# Side-chain replacements in a nanobody modelled against Myroides alpha-ribazole phosphatase

The site addressed on alpha-ribazole phosphatase from Myroides poses a mixed chemical problem. Aromatic and other hydrophobic side chains lie beside charged residues and exposed backbone, so a binder must cover nonpolar surface without leaving polar groups unpaired. All structures and binding effects described here are computational predictions, not measurements.

Target sequence: MRHTAVDVPTGVCYGQTDVPLLNGYTDEIKITKQRIPNDIDAIFSSPLRRCTFIAEEFNQFYSTDDRLLEMDFGAWEMQPWDEISKQSFDNWMSDIVNTSPPYGENLMTVQQRVTSFLDELRQQKYNKVLLITHGGPMRCMWNYLLNTPLENTFKIPVGYGEVLHFNLGETKKDDYIVEKM

Starting nanobody (VHH, 125 residues): DVQLVESGGGLVQPGGSLRLSCAASGRTSSILVMGWFRQAPGKEREFVVAINRGGYTKDAVSLEGRFTISRDNAKNTVYLQINSLRPEDTAVYYCASAELDFGFLYSSRRLYDYWGQGTLVTVSS

Numbering is sequential along each chain and follows no antibody scheme. The starting interface is formed by the binder's CDR3 loop. Its F102, F104 and L105 cover a hydrophobic patch that includes target W81, F89, M93 and F154, while its S108, R109 and R110 gather around target D82.

## S108T and R109N

This pair of CDR3 replacements seems not to matter for predicted binding. T108 still rests on target W81 but lacks the serine's hydrogen bond to D82. N109 exchanges a salt bridge with D82 for a hydrogen bond and keeps its backbone bond there, while binder R110 adds another. The acid remains well partnered, which may explain the tolerance. The starting design is retained.

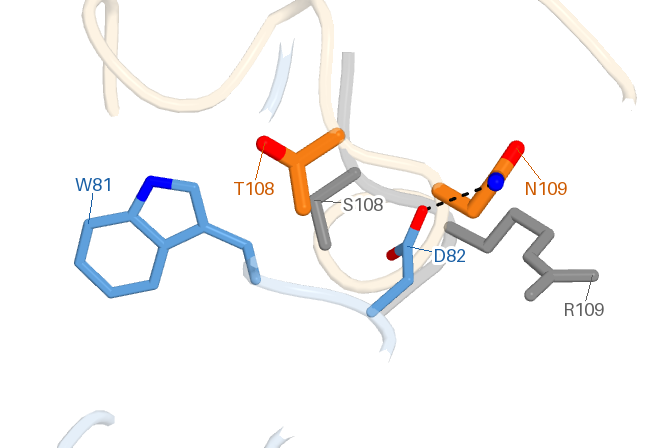
S108T and R109N beside target W81 and D82, with old side chains in gray, new ones in orange and target residues in blue. Only one of the repeated predictions is pictured each time, with dashes for its possible hydrogen bonds; the text counts only contacts that most of the models share.

## F102L and S107G

These replacements yield a binder predicted to grip the target more firmly than the starting design. F102 lay against target M93, I96 and F154, whereas L102 keeps only F154. Position 107 only grazes target T10, G11 and D82, as serine or glycine. Binder F47, in the framework, gains contact with T10, and binder L105 loses M93. The contacts do not readily explain the gain, and neither replacement can be credited alone. Both are carried forward.

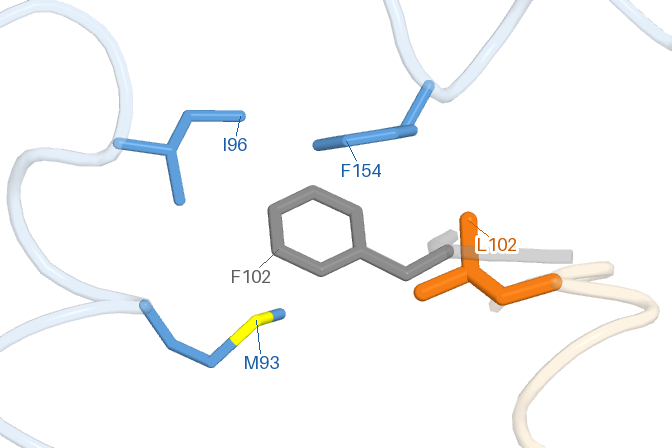
F102L with target M93, I96 and F154.

## G107A and S108D

According to the structural model, this pair sharply decreases binding, and it is discarded. No reliable pose emerges, so new contacts cannot be assigned. S108 had packed against target W81 and hydrogen-bonded to D82, and an aspartate there would plausibly repel that acid. The added methyl at 107 may also contribute.

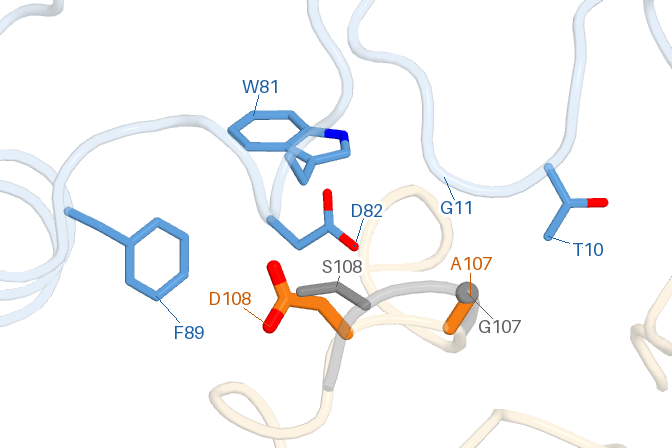
G107A and S108D with target T10, G11, W81, D82 and F89.

## R109K

Incorporating R109K is not expected to alter affinity. Lysine loses the salt bridge to target D82 but preserves the packing and backbone hydrogen bond. As with asparagine, the result suggests that the main chain at 109 matters more than the ion pair. The replacement is not adopted at this step.

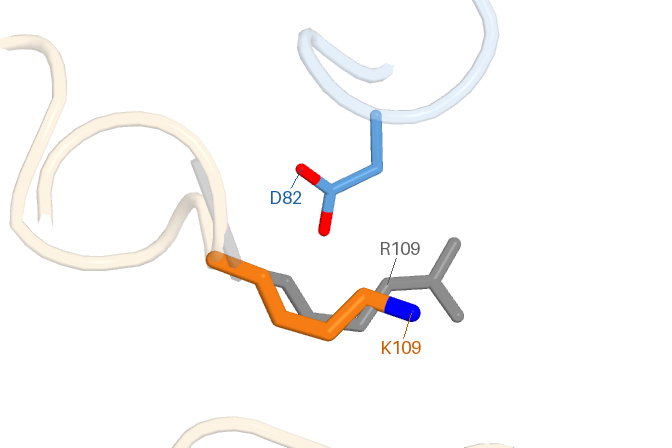
R109K beside target D82.

## K58E and R109K

This mutant is a stronger predicted hit than the best design so far, and both replacements are kept. In CDR2, K58 only brushed target T10, whereas E58 packs against Y160. Neighbouring binder Y56 gains contact with target G159 and a hydrogen bond to the Y160 backbone. K109 again gives up the D82 salt bridge. Because R109K alone was neutral, the charge reversal at 58 is the likely source of the gain, perhaps by letting CDR2 settle against this target loop.

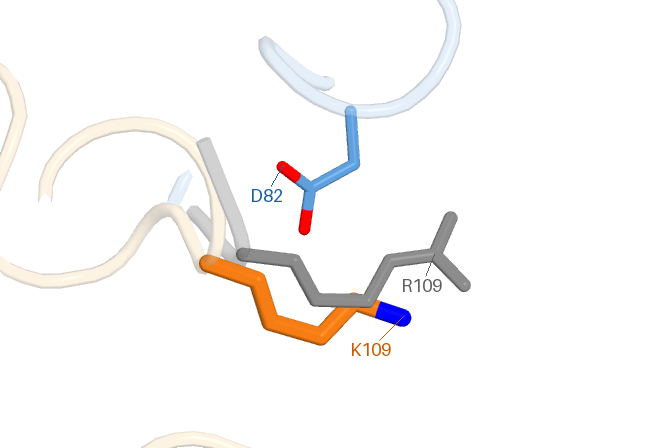
R109K, as modelled in the double mutant, beside target D82.

## L105N and R110K

Together these replacements seem to hurt predicted binding severely, and the complex cannot be modelled with confidence. L105 had covered target W81 and F89, an aromatic surface poorly suited to an amide. R110 had packed on D82, K86 and F89 and hydrogen-bonded to the backbone of W81, D82 and I84. Lysine retains the charge but lacks the branched guanidinium group that can bridge several acceptors. Either loss could be responsible, and neither replacement is kept.

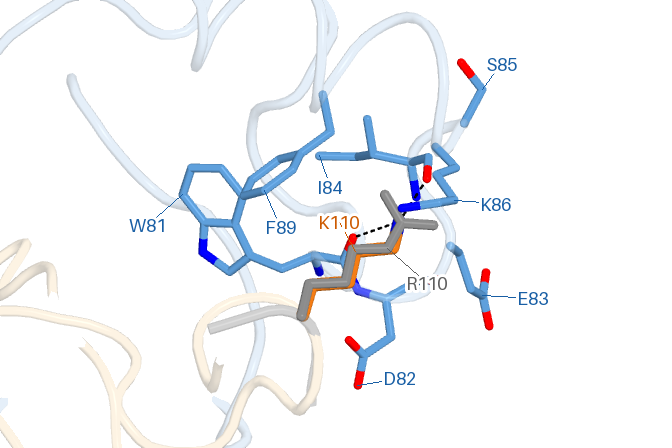
R110K with target residues W81 through K86 and F89.

## G107L and S108D

The resulting binder is predicted to grip far less firmly than the best design so far and is set aside. Again there is no dependable pose. Both mutants carrying D108 behave this way, consistent with repulsion by target D82. Both also enlarge G107, which sits near target T10 and G11, so crowding remains an alternative explanation.

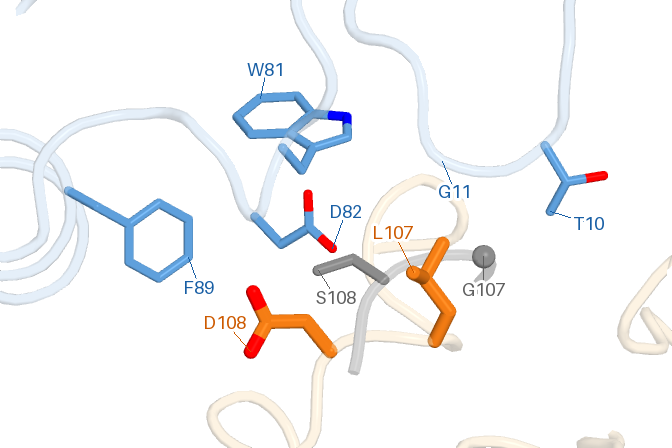
G107L and S108D with target T10, G11, W81, D82 and F89.

## L105F

In the model, L105F greatly decreases binding, so leucine stays. Leucine reaches both target W81 and F89, but phenylalanine reaches only W81. Binder Y56 and E58 also lose their contacts with target Y160, and binder V61 loses a backbone hydrogen bond to T10. Hydrophobicity alone appears insufficient here, as the larger, rigid ring may unsettle the wider interface.

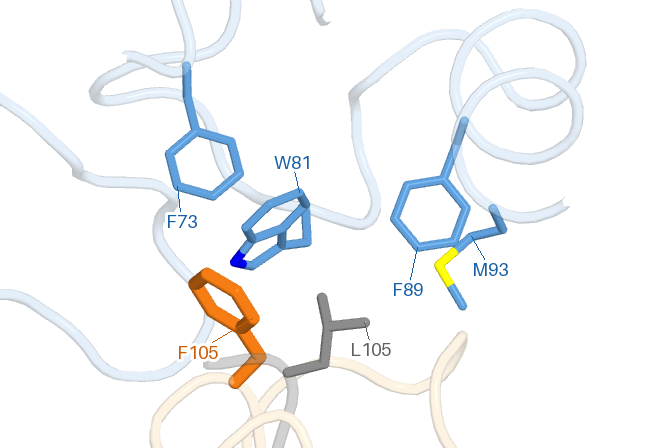
L105F with target F73, W81, F89 and M93.

## G107D and K109R

Introducing this pair is expected to reduce affinity, and it is not retained. D107 packs on target T10 and G11, which glycine scarcely reached, and hydrogen-bonds to the G11 backbone. R109 restores the D82 salt bridge but lacks the backbone bond. Other contacts form, including binder L32 with target K155, while the V61 bond to T10 disappears. Arginine and lysine were interchangeable earlier, so D107 is the likelier cause, possibly through the cost of burying a charge.

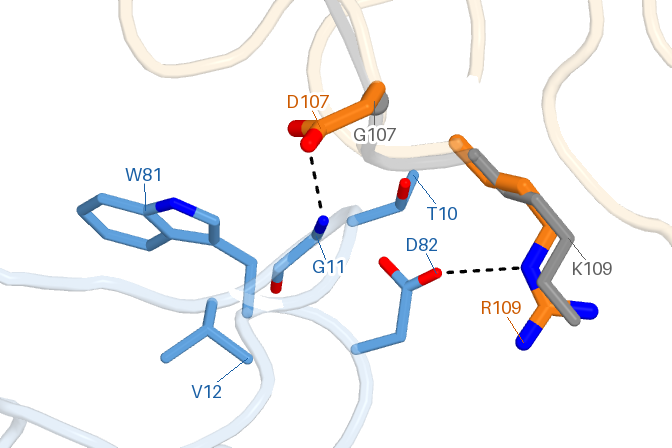
G107D and K109R with target T10, G11, V12, W81 and D82.

## L105R

The L105R binder is a much weaker predicted hit and is dropped. The pose shifts, and arginine leaves target W81 and F89 to pack on T10 and hydrogen-bond to the V8 backbone. Binder Y56 and E58 release the target's G159–Y160 loop, and new contacts elsewhere do not compensate. The aromatic patch appears to accommodate a long, charged side chain poorly.

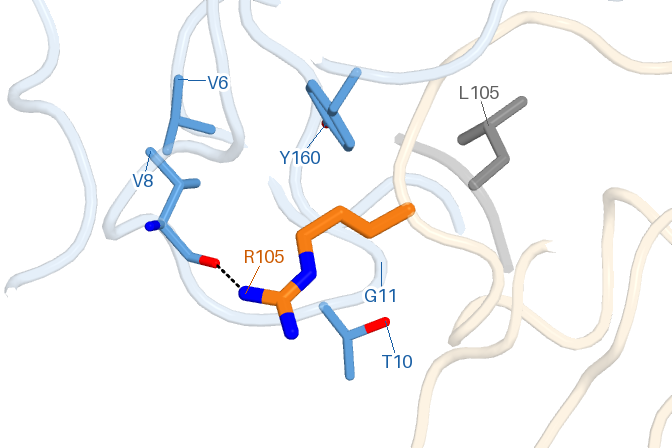
L105R with target V6, V8, T10, G11 and Y160, the old binder overlaid on the new pose.

## L100E and D101L

These CDR3 replacements seem to weaken predicted binding and are not kept. L100 lay at the margin of target M93, and E100 finds no stable partner. D101 only skimmed F154 and P157, whereas L101 packs on K155 and forms a main-chain hydrogen bond with it. However, binder Y56 and E58 lose their Y160 contacts, and binder S108 leaves W81. The local gain may come at the expense of the overall fit.

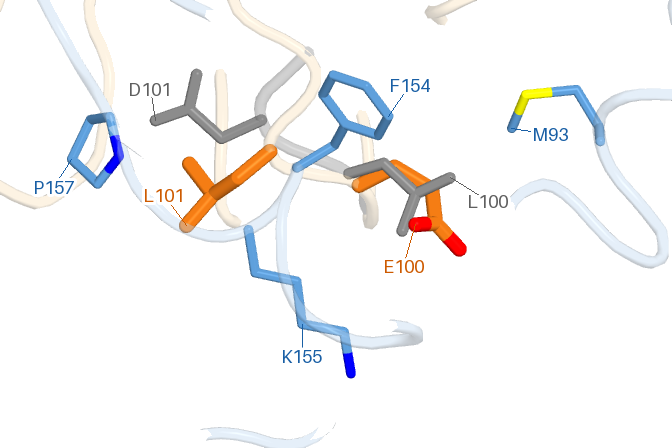
L100E and D101L with target M93, F154, K155 and P157.

## L102Y and G107S

This pair produces a binder computed to hold the target less firmly, so the best design so far stands. L102 here touches target M93 and F154, and Y102 adds I96. S107 gains a hydrogen bond to the target G11 backbone. The added contacts do not account for the decline. The mutant nearly reverses the earlier F102L and S107G step, and both comparisons favor leucine with glycine over an aromatic residue with serine.

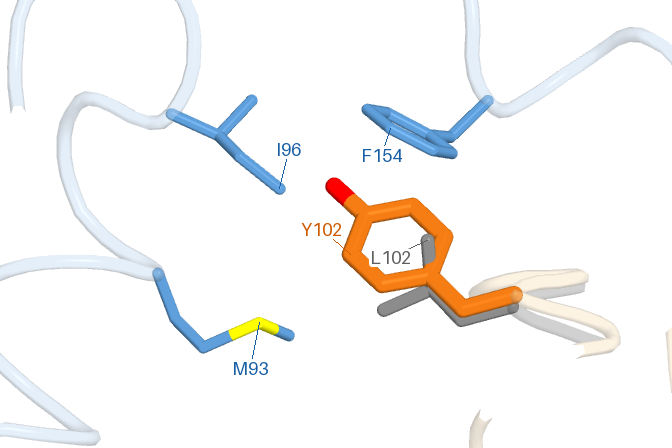
L102Y with target M93, I96 and F154.

## L105I and S108N

Modelling indicates a large decrease in binding, with no trustworthy pose, and the pair is rejected. Isoleucine branches nearer the backbone than leucine and may fit target W81 and F89 less well. Asparagine may be too large to reproduce the serine's bond to D82. The two effects cannot be separated.

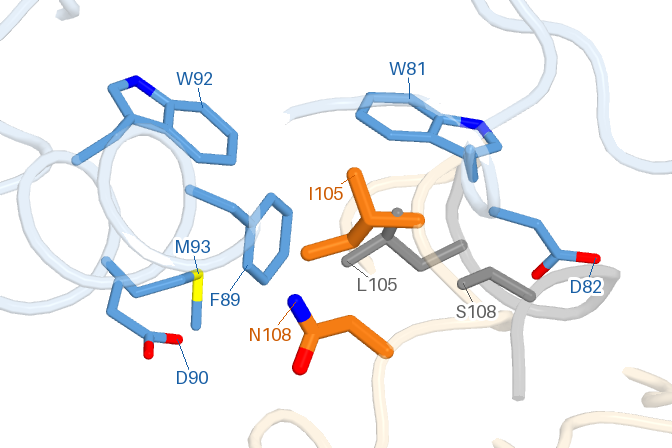
L105I and S108N with target W81, D82, F89, D90, W92 and M93.

## E58K and G107S

Incorporating these replacements is predicted to reduce affinity substantially, and neither is adopted. K58 makes no lasting contact where glutamate packed on target Y160, and binder Y56 loses its bond to that residue's backbone. S107 again bonds to the G11 backbone, but binder F104 and R110 each lose a hydrogen bond to W81. The result agrees with the earlier preference for glutamate at 58, although serine may share responsibility.

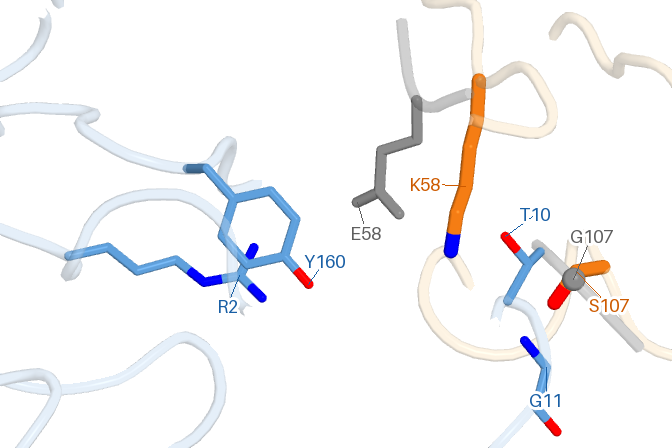
E58K and G107S with target R2, T10, G11 and Y160.

## N52G and S108R

This mutant is a far weaker hit in the prediction and is not carried forward. In CDR2, N52 had slight contact with target P157, and glycine has no steady contact. R108 gives up the serine's bond to D82, bonds to the backbone of W81 and I84, and packs on I84 and F89. These are largely the partners of binder R110, so the two arginines may compete. The pose shifts, with binder E58 moving from target Y160 to T10 and G11, and binder F47 leaving T10.

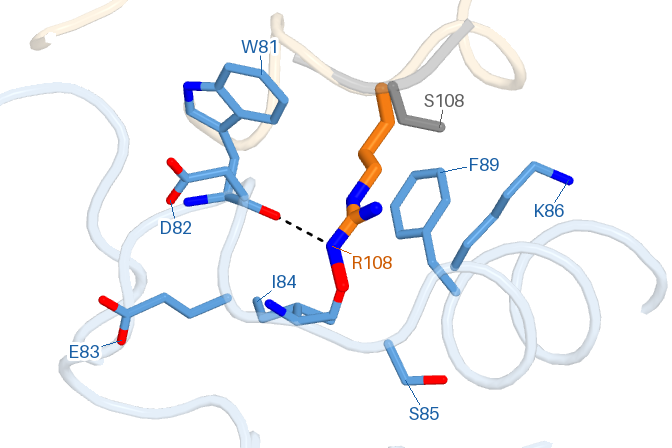
S108R with target residues W81 through K86 and F89, the old binder overlaid on the new pose.

## G103D

This CDR3 replacement seems to help predicted binding, and the mutant becomes the best design so far. Glycine made only glancing contact with target R139. Aspartate forms a salt bridge with target R2 and packs on Y160, and binder R110 gains a salt bridge with D82. Binder Y56 and E58 lose their contacts with G159 and Y160. Supplying an acid to a nearby basic residue apparently outweighs those losses.

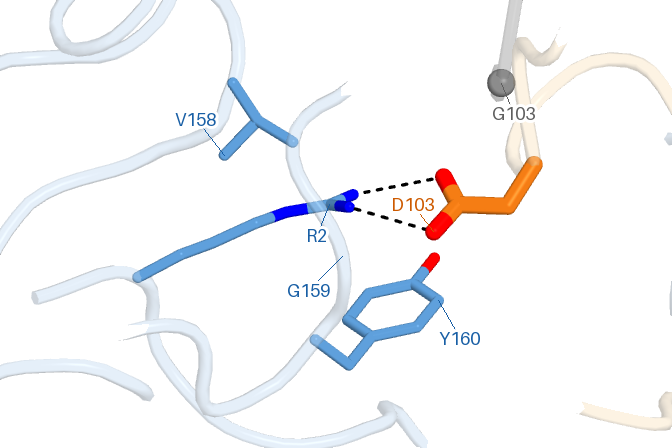
G103D with target R2, V158, G159 and Y160.

## S108L and R110P

These replacements yield a binder expected to grip much less firmly, with no credible pose, and are discarded. Leucine cannot provide the serine's hydrogen bond to target D82. Proline removes the arginine's D82 salt bridge and its bonds to the backbone of W81, D82, I84 and S85, and it constrains the loop. Loss of this polar network is a plausible cause.

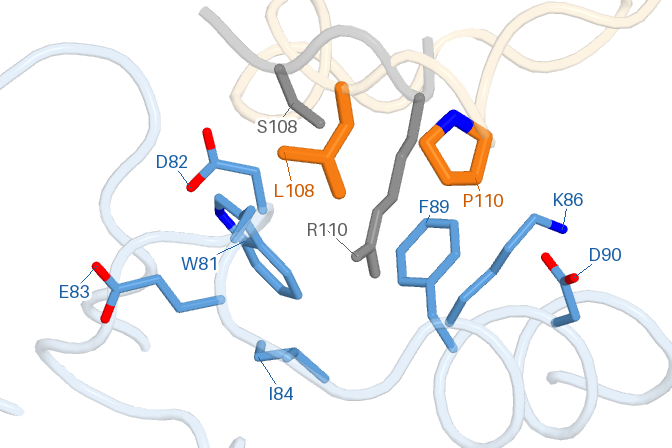
S108L and R110P with target W81, D82, E83, I84, K86, F89 and D90.

## D101S and F104L

According to the model, this pair decreases binding, and it is not kept. S101 loses the aspartate's packing on target P157. L104 keeps the phenylalanine's contacts with W81 and F154, including the backbone bond to W81, though it offers less surface. Binder D103 gains a salt bridge with target R139 but leaves Y160, and binder R110 loses its D82 salt bridge. A looser CDR3 fit is possible, but neither replacement is tested alone.

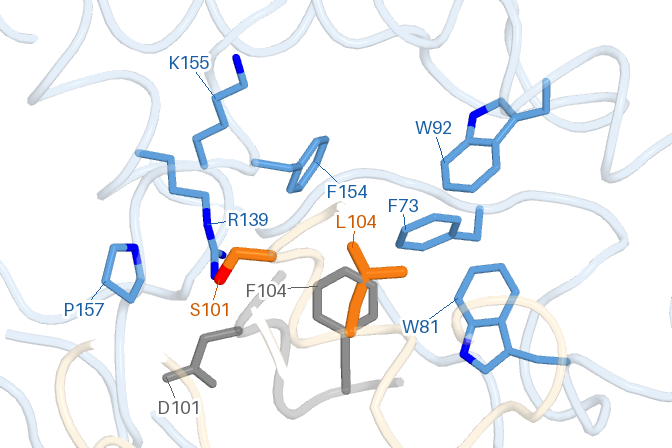
D101S and F104L with target F73, W81, W92, R139, F154, K155 and P157.

## The resulting design and the target's preferences

The best design overall carries K58E, F102L, G103D, S107G and R109K. Its modelled interface is confident, and its predicted binding is far better than that of the starting design.

Final sequence: DVQLVESGGGLVQPGGSLRLSCAASGRTSSILVMGWFRQAPGKEREFVVAINRGGYTEDAVSLEGRFTISRDNAKNTVYLQINSLRPEDTAVYYCASAELDLDFLYGSKRLYDYWGQGTLVTVSS

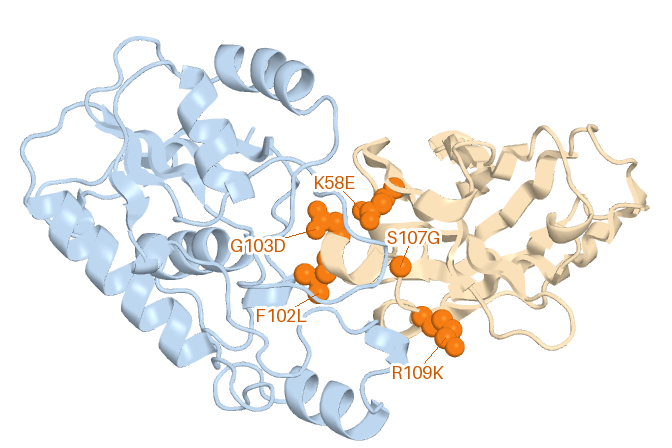
The final complex, with the target in pale blue, the binder in pale orange and side chains that differ from the start as orange spheres.

The predictions favor a hydrophobic CDR3 centre with polar anchors on either side. Binder L105 covers target W81 and F89, and every mutant that alters it fares much worse. Binder F104 spans W81 and F154, and L102, introduced together with G107, rests on F154.

Around target D82, the predictions favor a small hydroxyl side chain at binder position 108 and arginine at 110, although both positions were changed only alongside others. Position 109 accepts arginine, lysine or asparagine. Acidic side chains are favored at 103, which pairs with target R2, and at 58, which ends up against T10.

The models argue against aromatic or charged replacements at 105, acidic or bulky residues at 108, and adding a side chain at 107. Extra contacts alone do not signal improvement, since several mutants gain them while their predicted binding falls.